# Designing a nanobody against a HicB-like antitoxin

The target is a protein containing a HicB-like antitoxin domain, the kind found in bacterial toxin-antitoxin systems. Its binding site spans helices, strands and loops, mixing acidic side chains with hydrophobic ones.

Target sequence: MLIYPAIFHRTIEGGYIVVFPDFDDGATEGQTLEQAMEMAEDYIGTYLYDDFIKGKDLPKASDINKISIEIPEDEKEFYIEGESFKTLVSLDMMKYVNECKSATVRKNVTIPSWLNEMGKNHNLNFSNLLQEAIKKELDIE

Starting nanobody: QVQLQESGGGLVQAGGSLRLSCAASGSISILDSMTWYRQAPGKQREWVATMYARDRKSYASSVEGRFTLSRDNAKNTVYLQMNSLKPEDTAVYYCNLLRGLSHYWGQGTQVTVSS

Predicted complex (target, then binder):
């Protein structure tokens, strides 16, 4: 579970812009509050996907109590003063990755011949077993 | 700085089609939100459609089913395919890119639908 603070800014056109202080220029939007939250969750997944898959360090989440709500002076005309708020946005990153369609990769592996024969005799799906074993080892549901 | 240029507007008869292009200077990321707005004379600017991260799309009810967003990342361009055009679609169409809290606007392209 990943959790990042976000700032929701109400726009003069009736929707929301969502900004993530911990992401470089991280922003998304929605035409309703519900849509803006959905897009915010998706944005976390999209922004962090490559780093997460590669096992790289992810940005540290800021303390929501220390984040200031600020709009640049030259952008204030697009927003409704006093209708911005901070909240936490969560994403189950493991579920997000599982739901992304991804290409399969061929892997050449070696197993003892007796295991190979037993697996063949029981009609086991070696590819499926390997995937489940990797998920189990990494604590992926 | 990002600069946006719309193209593809013109005069078309009702029921016809046009494809608008919004070309960006510099790279358009799959993280960027790209939005089409339109404004008819004497009216407020109206949201038309947004391309979100990972090519998720949302459309105003007045255009859903008739307009389609697509993207060509190699050309740094987002497209708005407009089918079954109606006279009420007549407007100047603007593209907008959101990056952080900053909005980047194109100059607009005129779409005129005659009855």
């Amino acid at each position: 579970m990943l959790i990042y603070p976000a700032i929701f800014h109400r726009t003069i056109e009736g929707g929301y812009i969502v900004v993530f202080p911990d992401f470089d220029d991280g922003a998304t939007e929605g035409q309703t509050l519900e849509q803006a939250m959905e897009m915010a969750e998706d944005y976390i997944g999209t922004y962090l996907y490559d780093d997460f898959i590669k096992g790289k360090d992810l940005p540290k989440a800021s303390d929501i109590n220390k984040i200031s709500i600020e709009i640049p002076e030259d952008e204030k005309e697009f927003y409704i003063e006093g209708e911005s708020f901070k909240t936490l946005v969560s994403l189950d990153m493991m579920k997000y990755v599982n739901e992304c369609k991804s290409a399969t990769v061929r892997k050449n592996v070696t197993i003892p011949s007796w295991l190979n024969e037993m697996g063949k005799n029981h009609n086991l799906n070696f590819s499926n077993l390997l995937q489940e074993a990797i998920k189990k080892e990494l604590d992926i549901e | 700085q990002v600069q946006l240029q719309e193209s593809g507007g013109g005069l078309v008869q009702a029921g016809g089609s046009l494809r608008l292009s919004c070309a960006a200077s510099g790279s358009i990321s799959i993280l960027d939100s790209m939005t089409w707005y339109r404004q008819a004379p004497g009216k407020q600017r109206e949201w038309v459609a947004t391309m979100y991260a990972r090519d998720r799309k949302s459309y105003a009810s007045s255009v859903e089913g008739r307009f389609t967003l697509s993207r060509d990342n190699a050309k740094n361009t987002v497209y708005l395919q407009m089918n079954s055009l109606k006279p009420e679609d007549t407007a100047v169409y603007y593209c907008n890119l959101l990056r952080g809290l900053s909005h980047y606007w194109g100059q607009g392209t005129q779409v005129t639908v005659s009855s």

Numbering runs sequentially along each chain, not by an antibody scheme. All structures and binding effects here are computational predictions; nothing is measured. Substitutions are always in the nanobody, whose binding loops are CDR1, CDR2 and CDR3. Each mutant is made from, and compared with, the running best, initially the starting nanobody.

## 1. Mutant L31Y/Y52L

Problem: Does L31Y/Y52L strengthen or weaken the complex with the target?

Solution: It weakens it, by prediction. In CDR1, L31 lies against target Y43, T46 and Y47, whereas tyrosine reaches only Y47. In CDR2, leucine at 52 keeps target M39 but loses E29. Reduced packing at either position may be responsible. The starting design stays.

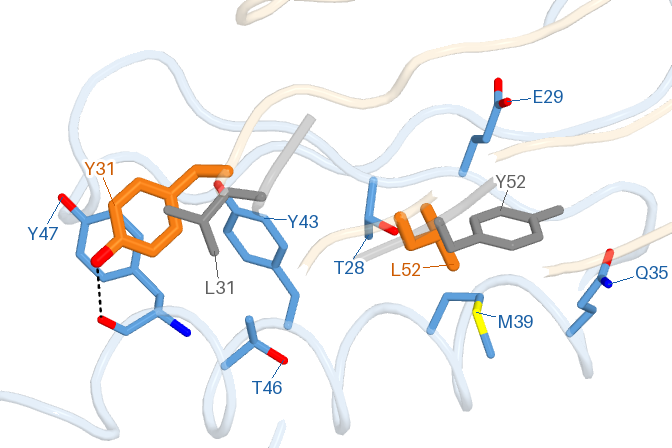
L31Y/Y52L near target E29, M39 and Y47, with old side chains gray, new ones orange and target residues blue. Here and below, any dashes link polar atoms that lie close in one sampled model; the discussion ignores those that don't recur across predictions.

## 2. Mutant L31E/S33G/L98V

Problem: Does L31E/S33G/L98V help or harm binding?

Solution: Neither, really, in the model. Glutamate at 31 and glycine at 33 make no lasting target contact. In CDR3, L98 covers target I17, A27, T28 and E29, but the shorter valine touches only I17. A new hydrogen bond from binder Y52 to the backbone of target E29 may partly compensate. Nothing is carried forward.

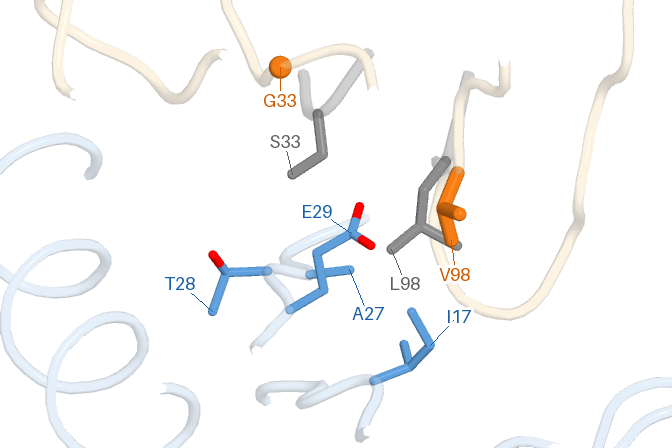
L98V and S33G beside target I17, A27, T28 and E29.

## 3. Mutant Y52Q/L98D

Problem: Is binding diminished in the Y52Q/L98D variant?

Solution: Yes, predicted binding falls sharply. No reliable pose emerges, so the new contacts are unknown. Aspartate would put a negative charge where leucine meets the target's hydrophobic I17 and acidic E29, a plausible mismatch, though losing the ring at 52 may also matter. The mutant is dropped.

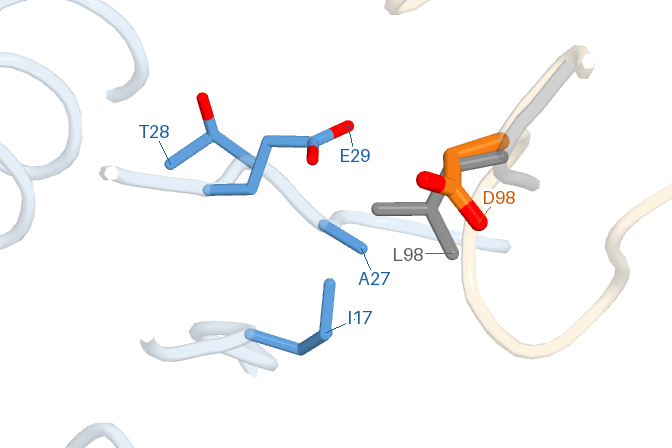
L98D laid onto the earlier design's pose, near target I17 and E29.

## 4. Mutant L98F/G100S

Problem: True or false: L98F/G100S makes the nanobody a weaker binder.

Solution: True, it is predicted to be weaker. Phenylalanine keeps leucine's partners, but serine at 100 merely rests against target D25, losing glycine's backbone hydrogen bond to it. Binder L101 also leaves target H9 and P72, suggesting that CDR3 shifts. The starting design remains.

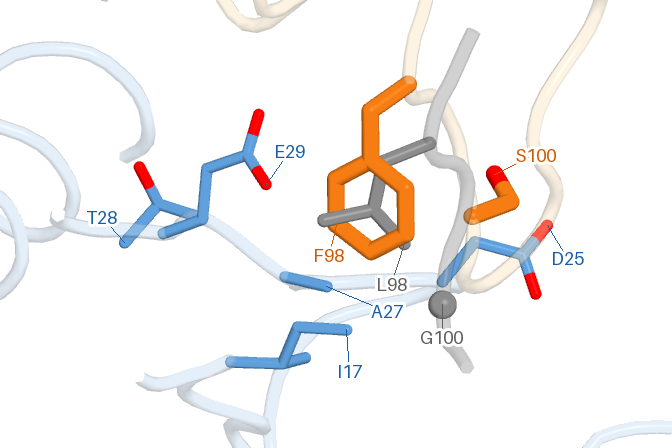
L98F/G100S beside target I17, D25 and E29.

## 5. Mutant L98W/L101Y

Problem: Does L98W/L101Y strengthen or weaken the complex?

Solution: It does neither, as computed. Tryptophan keeps target I17 but trades A27, T28 and E29 for Y79. Tyrosine at 101 adds hydrogen bonds to target H9 and the E70 backbone. Gains and losses may cancel, and neither substitution is kept.

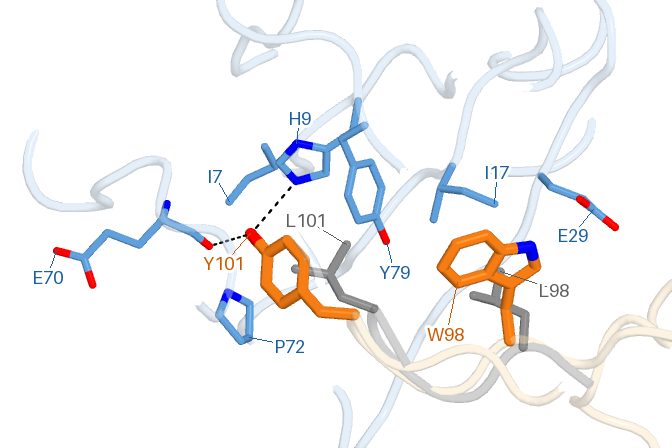
L101Y and L98W among target H9, I17, E70 and Y79.

## 6. Mutant L31M/A53H/S102T

Problem: Does L31M/A53H/S102T help or harm binding?

Solution: It helps, the prediction says. Alanine at 53 in CDR2 touches only target T46. Histidine fits against M39, D42, Y43 and T46, and hydrogen-bonds to T28, D42 and the Y43 backbone. Methionine preserves leucine's contacts, threonine at 102 settles against target E75, and binder R54 gains a salt bridge to target D42. Histidine's polar ring seems well suited here, but the credit cannot be divided. This becomes the running best.

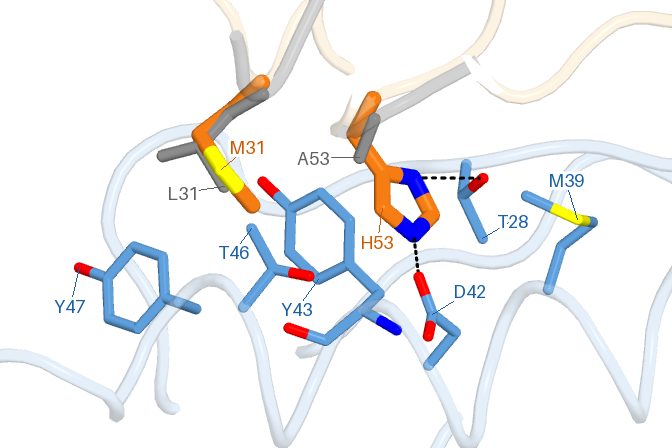
A53H and L31M against target T28, D42, Y43 and Y47.

## 7. Mutant S33K/L98Y/L101F

Problem: Is binding diminished in the S33K/L98Y/L101F variant?

Solution: Yes, greatly, by prediction, and the model cannot place the nanobody with confidence. Lysine replaces a serine that hydrogen-bonds to target E29. Its charge looks complementary, but its length, combined with new rings in CDR3, may crowd the interface. Mutant 6 stays.

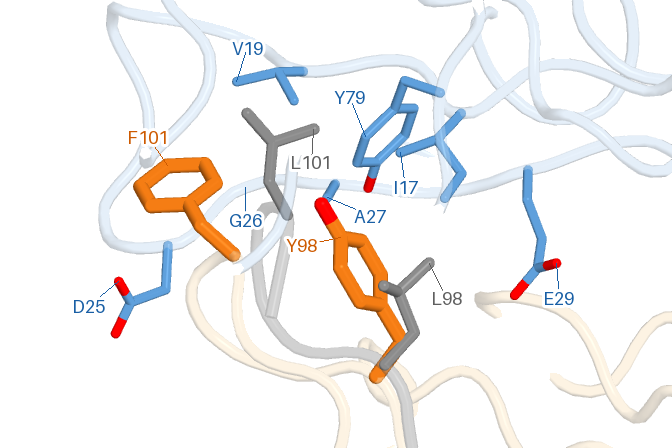
L101F and L98Y laid onto the earlier design's pose, near target I17, V19 and Y79.

## 8. Mutant M31I/H53A

Problem: True or false: M31I/H53A makes the nanobody a weaker binder.

Solution: False; its predicted binding barely shifts. Isoleucine covers the same patch as methionine, while alanine gives up histidine's hydrogen bonds. New links from binder T35 to target E29 and binder R56 to target E38 may offset the loss. Histidine therefore appears dispensable in this setting, though mutant 6 remains the running best.

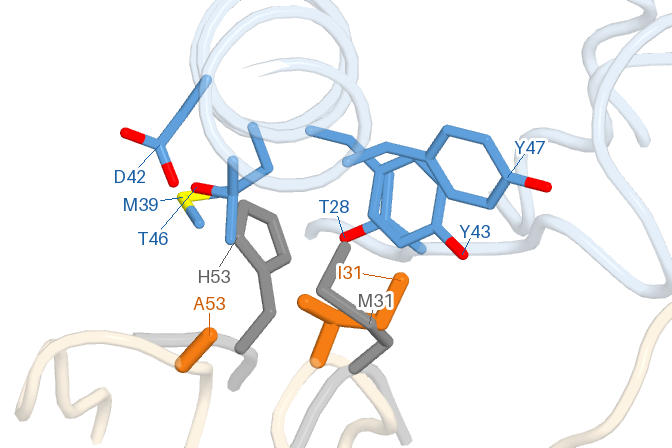
H53A and M31I facing target D42, Y43, T46 and Y47.

## 9. Mutant Y52S/T102P

Problem: Does Y52S/T102P strengthen or weaken the complex?

Solution: It strengthens the modelled complex. Serine gives up tyrosine's contacts with target M39 and Q35 but hydrogen-bonds to E29. Binder T50 now meets that glutamate too, and L98 regains target A27 and T28. Proline only grazes target E75, though it may stiffen CDR3. A smaller residue at 52 perhaps lets the nanobody sit closer to the strand. Both substitutions are carried forward.

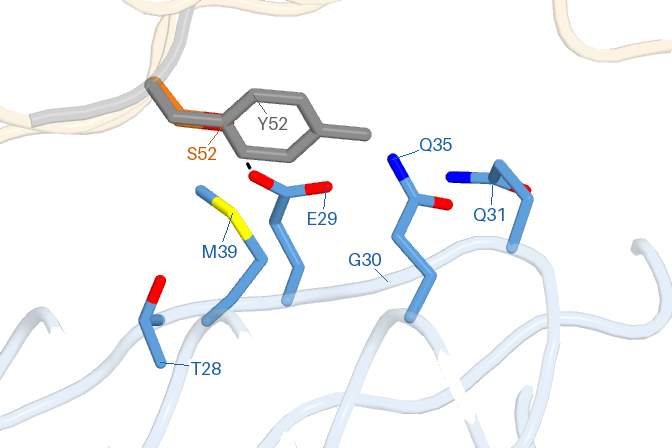
Y52S near target E29, Q35 and M39.

## 10. Mutant S33L/H53A

Problem: Does S33L/H53A help or harm binding?

Solution: It harms predicted binding badly. Leucine presses against target T28 and E29, and the hydrogen bonds from binder positions 33 and 52 to E29 vanish. Alanine again retains only target T46. Since H53A is tolerated in mutant 8, suspicion falls on a greasy side chain beside the glutamate, although the background now differs. Mutant 9 stays.

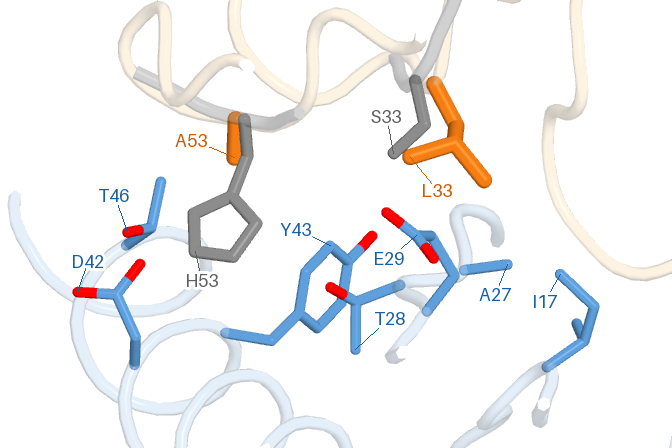
H53A and S33L near target T28, E29, D42 and T46.

## 11. Mutant H53Y/R54D

Problem: Is binding diminished in the H53Y/R54D variant?

Solution: Yes, the computed loss is large. Tyrosine keeps much of histidine's grip on the helix but misses target T28. Aspartate at 54 replaces arginine's salt bridge to target D42 with a nearby like charge, so repulsion is a likely contributor. The mutant is discarded.

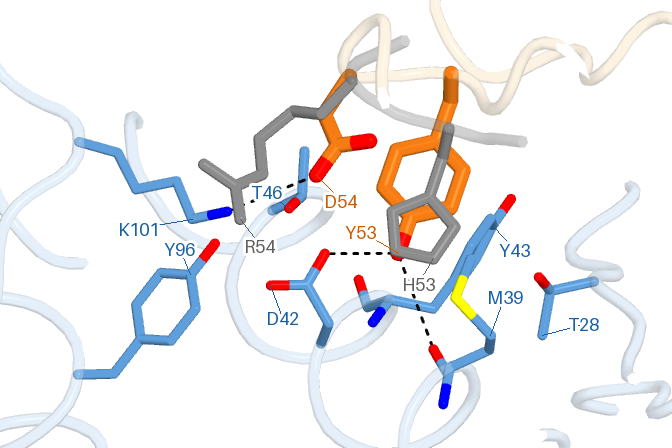
H53Y/R54D beside target T28, D42 and T46.

## 12. Mutant S33K/S52H/R56Y

Problem: True or false: S33K/S52H/R56Y makes the nanobody a weaker binder.

Solution: True, it is expected to be far weaker, and no dependable pose is found. Both serines that bond to target E29 give way to larger residues, and tyrosine cannot reproduce R56's salt bridge to target D42. Any of these could matter. Mutant 9 remains.

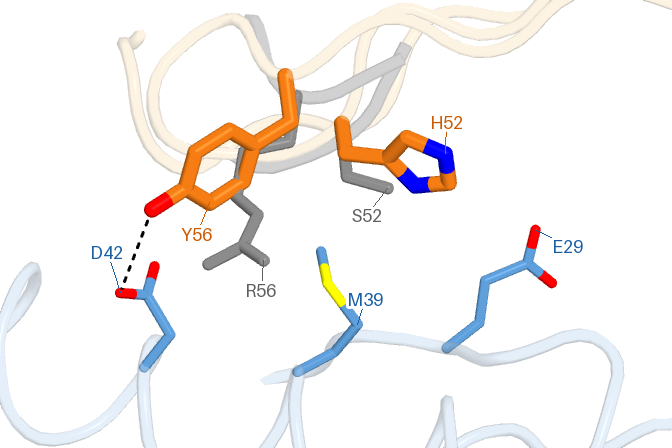
R56Y and S52H near target E29, M39 and D42.

## 13. Mutant R54Q/P102W

Problem: Does R54Q/P102W strengthen or weaken the complex?

Solution: It weakens it in the model. Glutamine still touches target T46 but cannot form a salt bridge with D42. Tryptophan spreads over target P72, D74 and E75, while binder L98 slips off target A27, T28 and E29. Together with mutant 11, this hints that positive charge at 54 is useful. Neither substitution is kept.

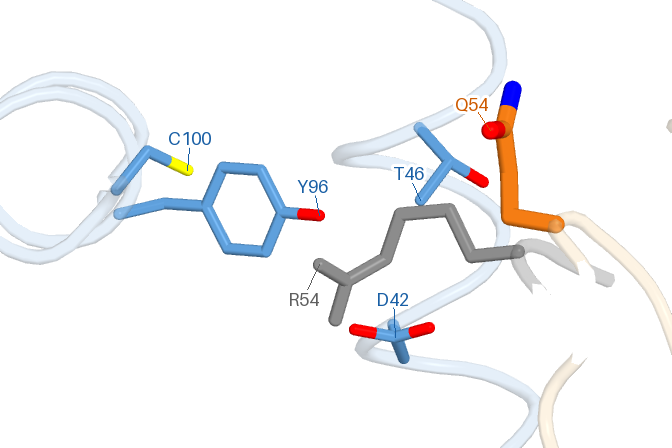
R54Q near target D42, T46 and Y96.

## 14. Mutant S58F/G100A/L101W

Problem: Does S58F/G100A/L101W help or harm binding?

Solution: It harms it severely, by prediction, leaving no trustworthy pose. Before the change, S58 only brushes target Q35, G100 bonds to the backbone of target D25, and L101 rests on target E75. Every replacement is larger, so crowding is possible, but there are no contacts to confirm it. Mutant 9 stays.

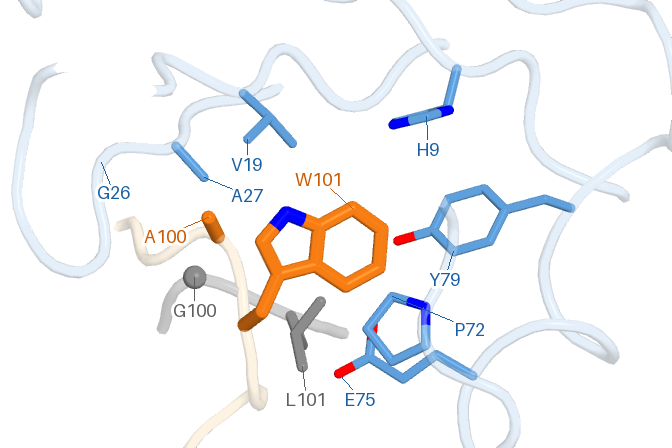
L101W and G100A near target V19, G26 and E75.

## 15. Mutant S33A/G100Y/P102K

Problem: Is binding diminished in the S33A/G100Y/P102K variant?

Solution: Yes, predicted binding drops steeply. Alanine loses serine's hydrogen bond to target E29, and binder L98 leaves target T28 and E29. Yet tyrosine keeps the backbone bond to target D25, and lysine gains a salt bridge to target D74. The contacts do not fully explain so large a fall. The mutant is dropped.

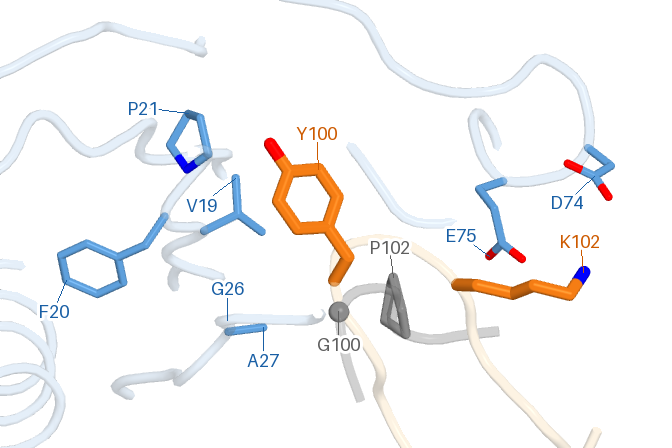
G100Y/P102K near target V19, D74 and E75.

## 16. Mutant I30S/L101S

Problem: True or false: I30S/L101S makes the nanobody a weaker binder.

Solution: False, it is predicted to become stronger. Position 30 in CDR1 has no stable target contact before or after, and serine at 101 scarcely meets target E75, where leucine rested. Binder P102 now lies against target F78, and R54 hydrogen-bonds to target Y96. Shedding hydrophobic bulk may let the loops settle, though the cause is uncertain. Both substitutions are kept.

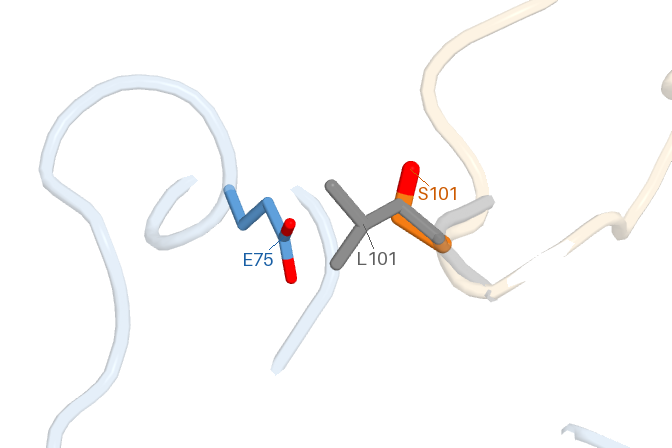
L101S beside target E75.

## What this target wants

Mutant 16 is the best design overall. It differs from the start by I30S/L31M/Y52S/A53H/L101S/S102P, is predicted to bind far better, and has a confidently modelled interface.

Final nanobody: QVQLQESGGGLVQAGGSLRLSCAASGSISSMDSMTWYRQAPGKQREWVATMSHRDRKSYASSVEGRFTLSRDNAKNTVYLQMNSLKPEDTAVYYCNLLRGSPHYWGQGTQVTVSS

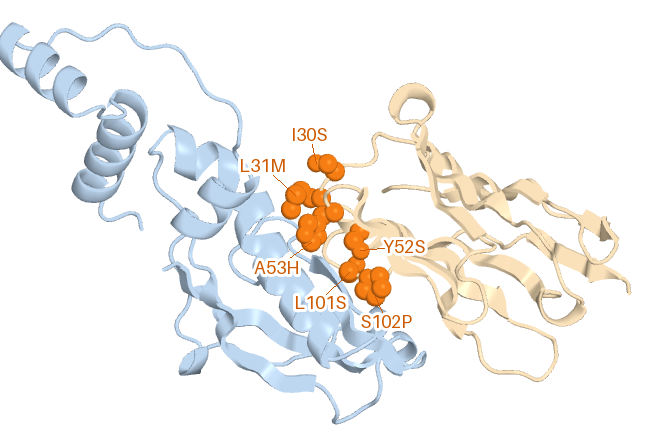
The final complex, with the target pale blue, the binder pale orange and side chains that differ from the start as orange spheres.

Along the target's helix, the predictions favor an aliphatic residue at binder position 31 against Y43, T46 and Y47. They also favor histidine at 53, though alanine can be tolerated, and arginines at 54 and 56 paired with target D42. Near target E29, they favor small serines at binder positions 33 and 52.

In CDR3, the favored pattern is leucine at 98 over target I17 and the neighboring strand, glycine at 100 against target D25, serine at 101 and proline at 102. Binder P102, H103 and W105 gather on target F78, while framework Y37 and R45 hold target E13.

The predictions discourage acidic residues at 54 or 98, bulk at 33, and replacing G100. Because substitutions are always tested in groups, these preferences remain inferences, and extra contacts alone do not ensure better predicted binding.